# Side-chain choices in a minibinder against a sigma-70 factor

The starting design was a 66-residue minibinder of three helices, with its second and third helices lying against a sigma-70 family RNA polymerase sigma factor from an Omnitrophica bacterium. All structures and binding effects described here were computed, and none was measured.

Target sequence: MISQTDRIRSQLLLLRYRRGETEAFEELVHIWEKPLYYYIRRIVGSEEDAWDVSQNVWLQVVRKNKQLLDPEKLPGWLYQVSRNQALNHLRSKHGEEISIDRLDCLPEGTTESRFNFSMAEADTIHWGLDQLPLNQREVLTLHFLEEFSVKEIGEIIGVPDGTVKSRLFYAKKALREILQQEGLGHE

Starting binder: MEEEIARRFEGKNPREGREVFYELQRELRRAIRESGNDRERRRRLEELAKLVFNFFVVFMYRRILR

Predicted structure:
């Protein structure tokens, strides 16, 4: 969701921020807040929780950005921080027994009630994504929307490339089956 | 409105569709910035940005159905 120009600009903004230009941070947030919120929202169960986690992400960026030694890795690092904050949030709500491979969080609140009346095609796709296990749902977002490579996804989520490839294969198959059952893809 | 957005994506491959999305997002960011104190216009522009994002999601994920 972020253009290559904005990825390069983000590297410069980070370096400017480190030199004390505080307005560079606001611009960095403006570039990344929507894609990171979308990713977090696929992990946590509500818009309220996603907003809260997003605020914590930016606090962590302020505290820890100097730990990022290679500015070219900034996009992957932002997604790694976002993932870690979202998973910590889920552990706090569900106790300490949550495994990321077995997370079965469904969206709560009014999102599911929309299926009782009408759905836009995008709402159907998001609903379908939410039916997948988290470990499949997240790799689809990182691959299709963010265009991270298999290697980059592996670094973000902490698994080998082969695991990323297999998760993408099964996630695509599972989502296609769900969407076809909901009437998408008819000729 | 939705028809106009859909037309911008018609016939595009994935790379071209991303460029359409980036163009629309830039136009909307500019319009939101220029809305000043008009809260209702800003709200409508932000809702339009969500709609554009939803079309992009549909455009990108349709490849799974093919």
């Amino acid at each position: 969701m972020i253009s290559q120009t904005d990825r390069i600009r983000s590297q410069l903004l980070l370096l400017r921020y480190r030199r004390g230009e505080t307005e560079a941070f606001e611009e960095l947030v403006h570039i990344w807040e929507k894609p990171l919120y979308y990713y977090i929202r696929r992990i946590v169960g509500s818009e309220e929780d996603a907003w809260d986690v997003s605020q914590n992400v930016w606090l962590q960026v302020v505290r820890k950005n100097k730990q990022l030694l290679d500015p070219e890795k900034l996009p992957g690092w932002l997604y790694q921080v976002s993932r870690n904050q979202a998973l910590n949030h889920l552990r706090s709500k569900h106790g300490e027994e949550i495994s990321i491979d077995r997370l079965d969080c469904l969206p709560e609140g009014t999102t599911e009630s929309r299926f009782n009346f009408s759905m836009a095609e995008a709402d159907t796709i998001h609903w379908g994504l939410d039916q997948l296990p988290l470990n499949q749902r997240e790799v689809l977002t990182l691959h299709f929307l963010e265009e991270f490579s298999v290697k980059e996804i592996g670094e973000i989520i902490g698994v080998p490339d082969g695991t990323v490839k297999s998760r993408l294969f099964y996630a695509k198959k599972a989502l296609r089956e769900i969407l076809q059952q909901e009437g998408l893809g008819h000729e | 409105m939705e028809e106009e957005i859909a037309r911008r994506f018609e016939g595009k491959n994935p790379r071209e569709g991303r460029e359409v999305f980036y163009e629309l997002q830039r136009e909307l960011r500019r319009a939101i910035r220029e809305s000043g104190n008009d809260r209702e216009r800003r709200r409508r522009l932000e809702e339009l940005a969500k709609l554009v994002f939803n079309f992009f999601v549909v455009f990108m994920y349709r490849r799974i159905l093919r």

Binder helix 3 supplied most of the nonpolar contacts. Its Tyr61 sat among target Ile125, Leu129, Leu140, Phe144, Leu145 and Leu175, while its Leu65 reached target Arg176, Leu179 and Leu184. Helix 2 laid Phe21 and Tyr22 against the target's N-terminus and formed salt bridges through Arg18 and Arg29. Each variant was built from, and compared with, the best design up to that point, called the working design.

## 1. R29A/F53W/I64E

Binder Arg29 had paired with target Asp6 and rested on His30. Binder Phe53 had touched target Met1 and Tyr38, and binder Ile64 had lain against target Phe144, Lys172 and Leu175. The variant was a poorer predicted binder and was dropped.

It could not be placed reliably on the target. A carboxylate beside the nonpolar Phe144 and Leu175 may have been costly, although the other substitutions could have contributed.

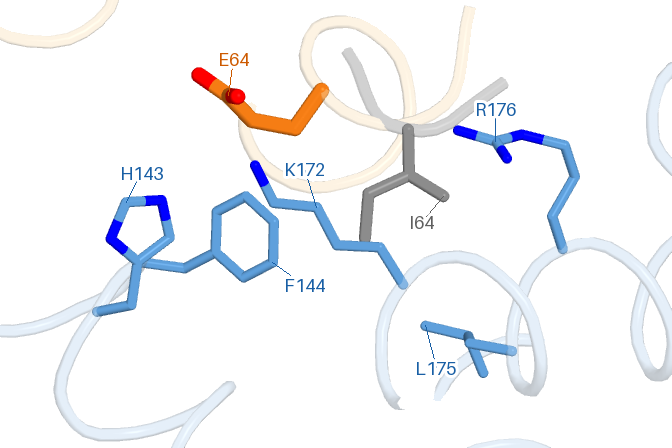
I64E beside target Phe144, Lys172 and Leu175, with the old side chain in gray, the new one in orange and target residues in blue. The close-ups each come from a single predicted structure, whose polar contacts are dashed; the discussion ignores those that don't recur across predictions.

## 2. R18E/I64L

Binder Arg18 had hydrogen-bonded to the backbone of target Phe144 and Leu145 and formed a salt bridge with Glu147, while binder Ile64 had also met Phe144. This pair underperformed badly in silico and was discarded.

No dependable binding geometry emerged. Leucine preserved the nonpolar character of position 64, so the charge reversal seemed the likelier cause: glutamate could not donate arginine's hydrogen bonds and would face another acid in Glu147.

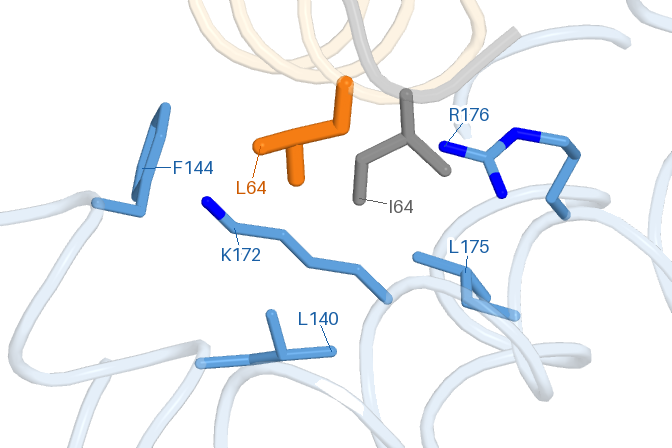
I64L with target Leu140, Phe144, Lys172 and Leu175.

## 3. R18Y/R62A

Both substitutions removed a binder arginine from a salt bridge, Arg18 with target Glu147 and Arg62 with target Glu121. Predicted binding hardly changed, and the starting sequence remained the working design.

Tyr18 still touched Glu147 and hydrogen-bonded to the backbone of target Phe144, while binder Tyr22 gained a hydrogen bond to Glu147. Ala62 had no lasting partner. Neutral hydrogen bonds apparently could stand in for a charged pair here.

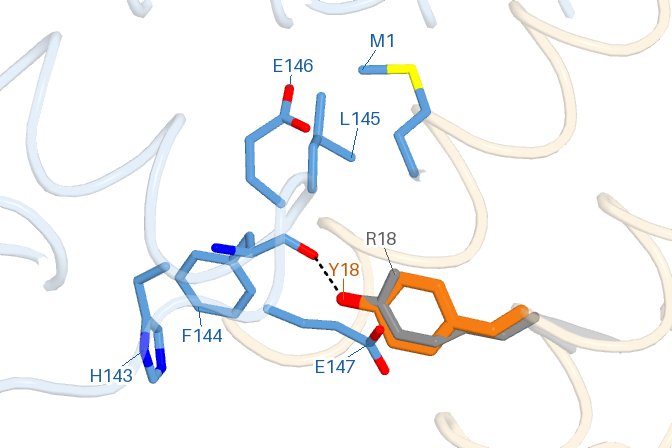
R18Y beside target Phe144, Leu145 and Glu147.

## 4. R18E/N54Q/R63Q

Binder Arg18 had engaged target Phe144, Leu145 and Glu147. On helix 3, Asn54 had rested against target Ala122, and Arg63 had only grazed Phe144. The modelled interface deteriorated, so none of these was kept.

The new contacts were too uncertain to describe. A second setback involving Glu18 strengthened the suspicion that an acid was unsuitable near Glu147, though neither variant isolated it.

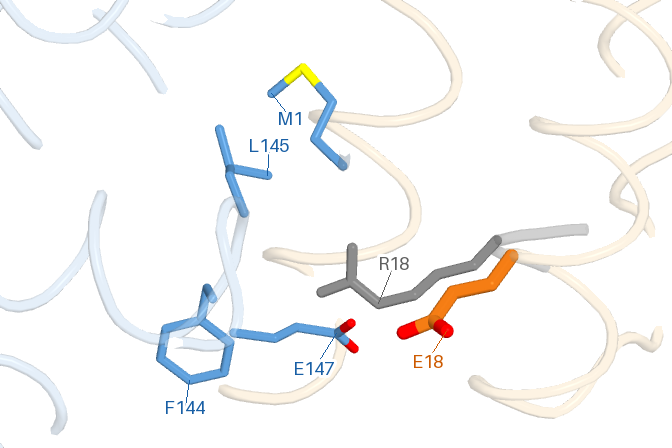
R18E with target Met1, Phe144, Leu145 and Glu147.

## 5. R29S

Serine replaced the helix 2 arginine that had reached target Asp6 and His30. The variant performed about equally in silico and was not adopted.

Ser29 made no persistent contact, while binder Phe55 picked up target Ser118. The Asp6 salt bridge therefore seemed dispensable, which suggested that the loss in variant 1 had come mainly from F53W or I64E.

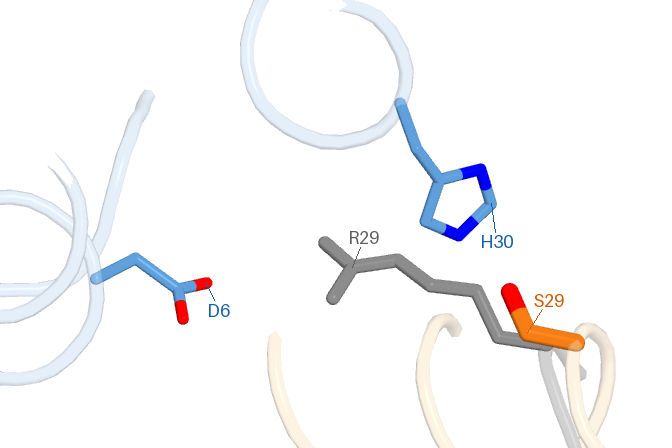
R29S opposite target Asp6 and His30.

## 6. F53L/V57I

On helix 3, Phe53 had contacted target Met1 and Tyr38, and Val57, one turn along, had contacted target His126. The modelled interface held roughly level, leaving the working design unchanged.

Leu53 only brushed Met1, but Ile57 now reached Tyr38. The larger side chain at 57 may have made up for the smaller one at 53.

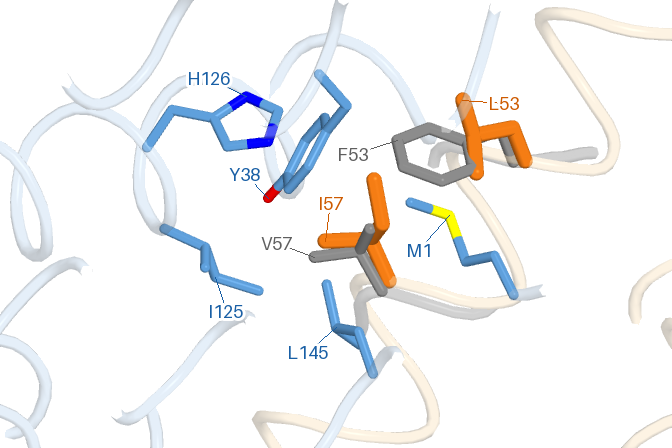
V57I and F53L among target Met1, Tyr38, His126 and Leu145.

## 7. V57N

Binder Val57, which had leaned on target His126, became a polar residue of similar size. The result was a far poorer predicted binder, and valine stayed.

No trustworthy arrangement of the complex was found. Since isoleucine had been tolerated, polarity was the probable problem. An amide near target Ile125 and Leu145 would have to shed water, perhaps without finding replacement hydrogen bonds.

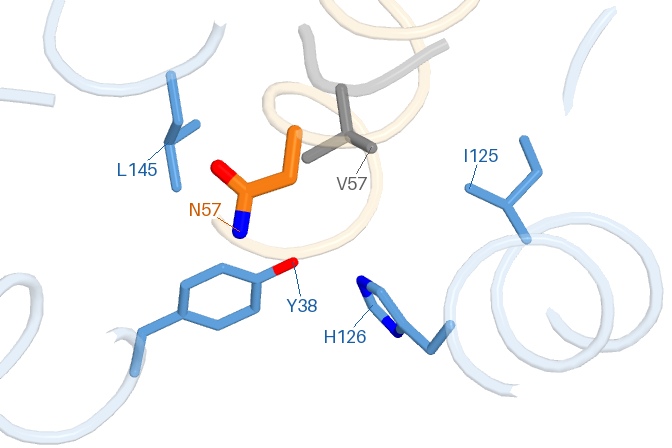
V57N with target Tyr38, Ile125, His126 and Leu145.

## 8. R18K/N54I/V58R

Binder Arg18 had bonded to target Glu147 and the nearby backbone. Binder Asn54 had touched target Ala122, and binder Val58 had fitted against target Glu121, Ala122 and Ile125. The modelled interface deteriorated sharply, and the set was rejected.

The binder's placement became uncertain, so contacts offered no explanation. Arginine may have been too large and too charged for valine's site, but the effects could not be separated.

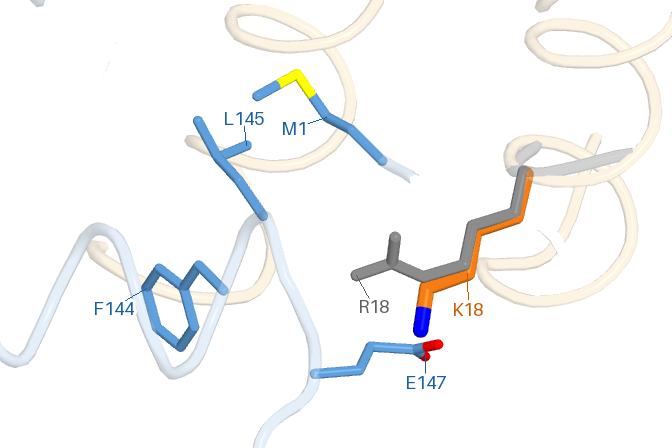
R18K, laid onto the earlier design's pose, near target Phe144, Leu145 and Glu147.

## 9. R18N

Here binder Arg18, the partner of target Phe144, Leu145 and Glu147, was changed alone. The variant underperformed in silico, and arginine was retained.

Asn18 touched target Met1 instead of those partners, and binder Phe21 lost its own Met1 contact. Taken with the tolerated tyrosine, this suggested that position 18 needed enough length to deliver a hydrogen bond to the Phe144 backbone.

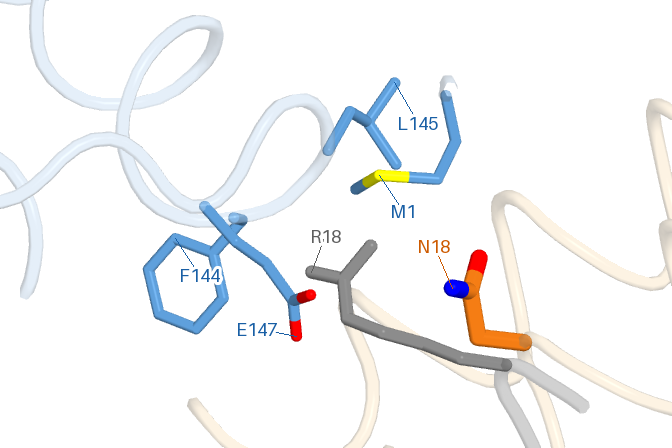
R18N alongside target Met1, Phe144, Leu145 and Glu147.

## 10. M60I

Met60, on binder helix 3, had lain against target Leu145. With isoleucine there the modelled interface improved, and this variant became the working design.

Ile60 covered target Phe144 as well as Leu145. Binder Tyr61 gave up its Phe144 contact and its hydrogen bond to the backbone of target Leu140, while binder Glu46 gained a salt bridge to target Lys34. The branched, less flexible side chain probably fitted this nonpolar patch better than methionine had.

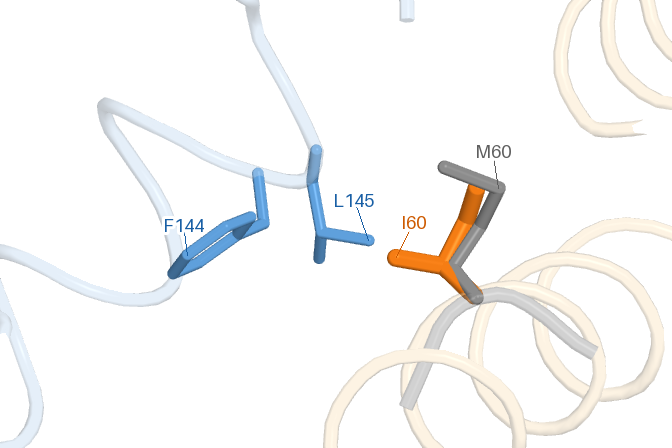
M60I against target Phe144 and Leu145.

## 11. F21H/L51I/I64A

Binder Phe21 had touched target Met1, and binder Leu51 had lacked a stable partner. Binder Ile64 had met target Phe144 and Lys172, with its backbone hydrogen-bonded to Arg176. The combination was a better predicted binder, and all three substitutions were carried forward.

His21 only skimmed Met1, and Ile51 remained unengaged. Ala64 kept the Phe144 contact and now bonded through its backbone to Lys172, which binder Leu65 also reached. A smaller residue may have let the helix end settle more comfortably, though the gain could not be assigned to it alone.

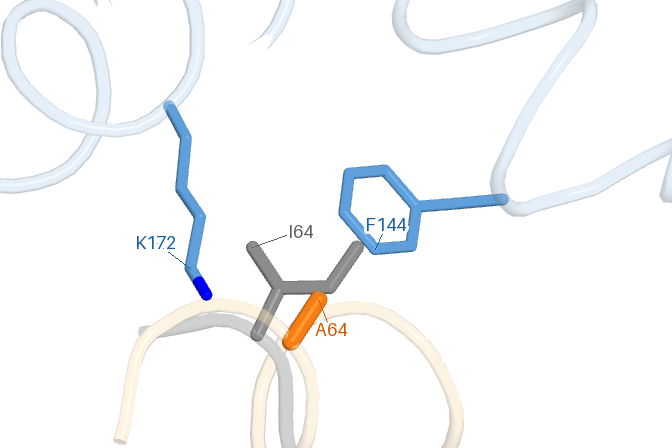
I64A next to target Phe144 and Lys172.

## 12. K50Y/F53Q/V58I

Along helix 3, Lys50 had made no lasting contact, Phe53 had touched target Met1 and Tyr38, and Val58 had touched target Glu121 and Ala122. This variant outperformed the working design in silico and replaced it.

Tyr50 reached target Met119, Gln53 kept both of phenylalanine's partners, and Ile58 added target Phe117 and Ile125. Binder Phe55 also met Met119, and binder Arg33 paired with target Glu27. Broader nonpolar coverage around Phe117 and Met119 plausibly explained the joint benefit.

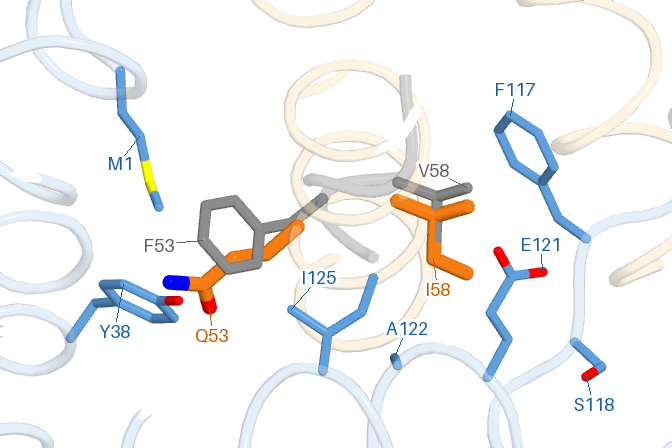
V58I and F53Q with target Met1, Tyr38, Phe117, Ala122 and Ile125.

## 13. A6V/Q53N/I60V

Ala6, on binder helix 1, had rested on target Phe117. On helix 3, Gln53 had contacted target Met1 and Tyr38, and Ile60 had covered target Phe144 and Leu145. The variant was a much poorer predicted binder and was set aside.

It yielded no credible bound model. Shortening positions 53 and 60 may have pulled both away from their partners, and valine's weaker preference for helices may have mattered at position 6.

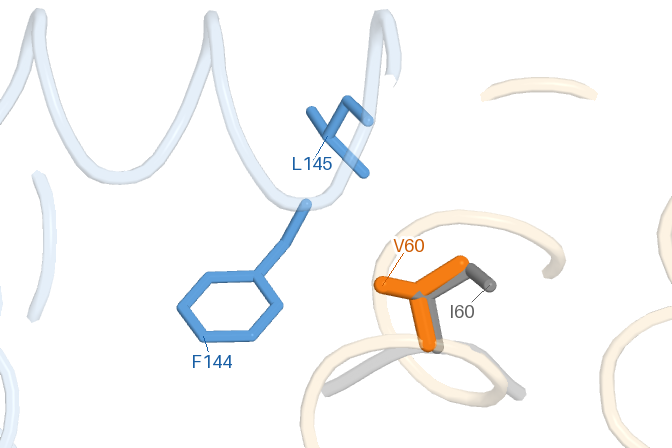
I60V facing target Phe144 and Leu145.

## 14. A6K/E10M/R63H

Binder Ala6 had touched target Phe117, and Glu10, in a binder loop, had lightly met target Phe115 and Asn116. Binder Arg63 had no regular partner. The modelled interface deteriorated, so variant 12 remained the working design.

Lys6 merely grazed target Ser118, and neither Met10 nor His63 engaged the target. Binder Tyr50 left target Met119 for Lys34 and Tyr37. The binder seemed to have loosened its hold around Phe117 and Met119, but the substitution responsible was unclear.

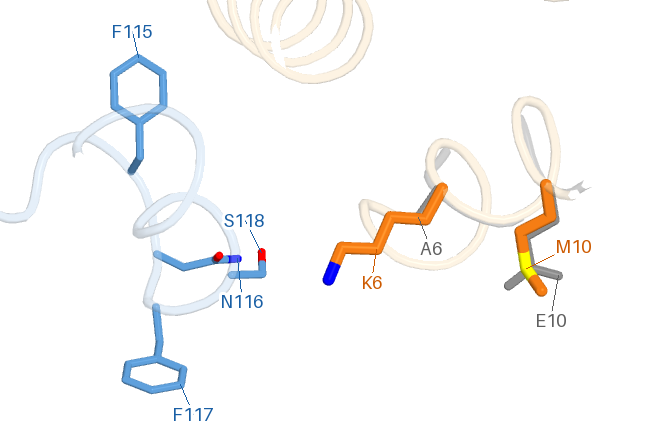
A6K and E10M near target Phe115, Asn116, Phe117 and Ser118.

## 15. A6K/F59V

Binder Ala6 and Phe59 had both contacted target Phe117, from helices 1 and 3 respectively. The pair of substitutions gave a better predicted binder, and both were kept.

Lys6 and Val59 each maintained that contact, binder Glu10 joined them, and binder Arg62 gained a hydrogen bond to the backbone of target Phe115. Removing a bulky ring may have made room for Phe117 beside lysine's hydrocarbon stem. Because A6K had also appeared in variant 14, its value could not be judged apart from the accompanying changes.

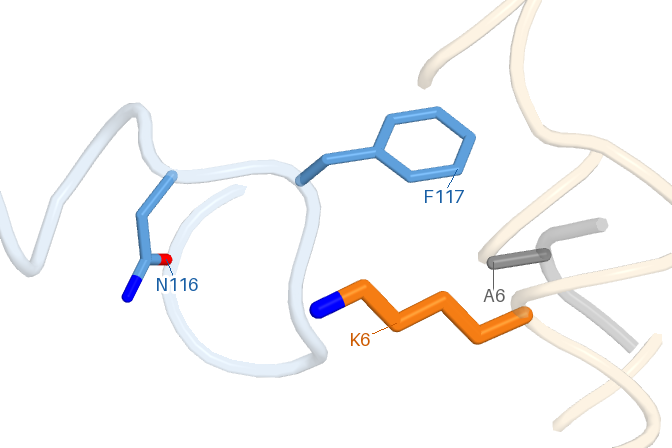
A6K beside target Asn116 and Phe117.

## The resulting design and the target's preferences

Variant 15 was the best overall, carrying A6K/F21H/K50Y/L51I/F53Q/V58I/F59V/M60I/I64A. It was a far better predicted binder than the starting design, with a confidently modelled interface.

Final binder: MEEEIKRRFEGKNPREGREVHYELQRELRRAIRESGNDRERRRRLEELAYIVQNFFVIVIYRRALR

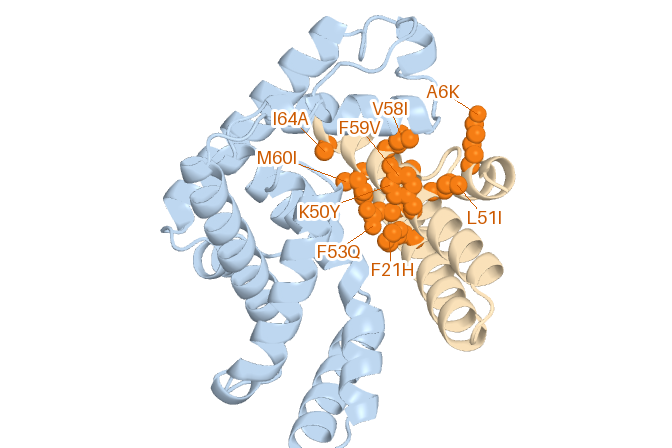
The whole final complex, with the target in pale blue, the binder in pale orange and side chains that differ from the start as orange spheres.

The predictions favored a largely nonpolar face on binder helix 3. Tyr61 and Leu65, never varied, stayed against the target's leucine-rich surface, while isoleucine at 60 spanned target Phe144 and Leu145, and position 57 suited valine or isoleucine. The favored combinations also included a small alanine at 64, glutamine at 53, tyrosine at 50 against target Met119, and branched Ile58 and Val59 joining Lys6 around target Phe117. On helix 2, position 18 appeared to need a long hydrogen-bond donor, arginine or tyrosine, whereas the salt bridges from 29 and 62 seemed optional in the starting design.

The predictions most clearly disfavored asparagine at binder positions 18 and 57. Less certainly, because these changes came in groups, they argued against glutamate at 18 or 64, arginine at 58, and shortening Gln53 and Ile60 together.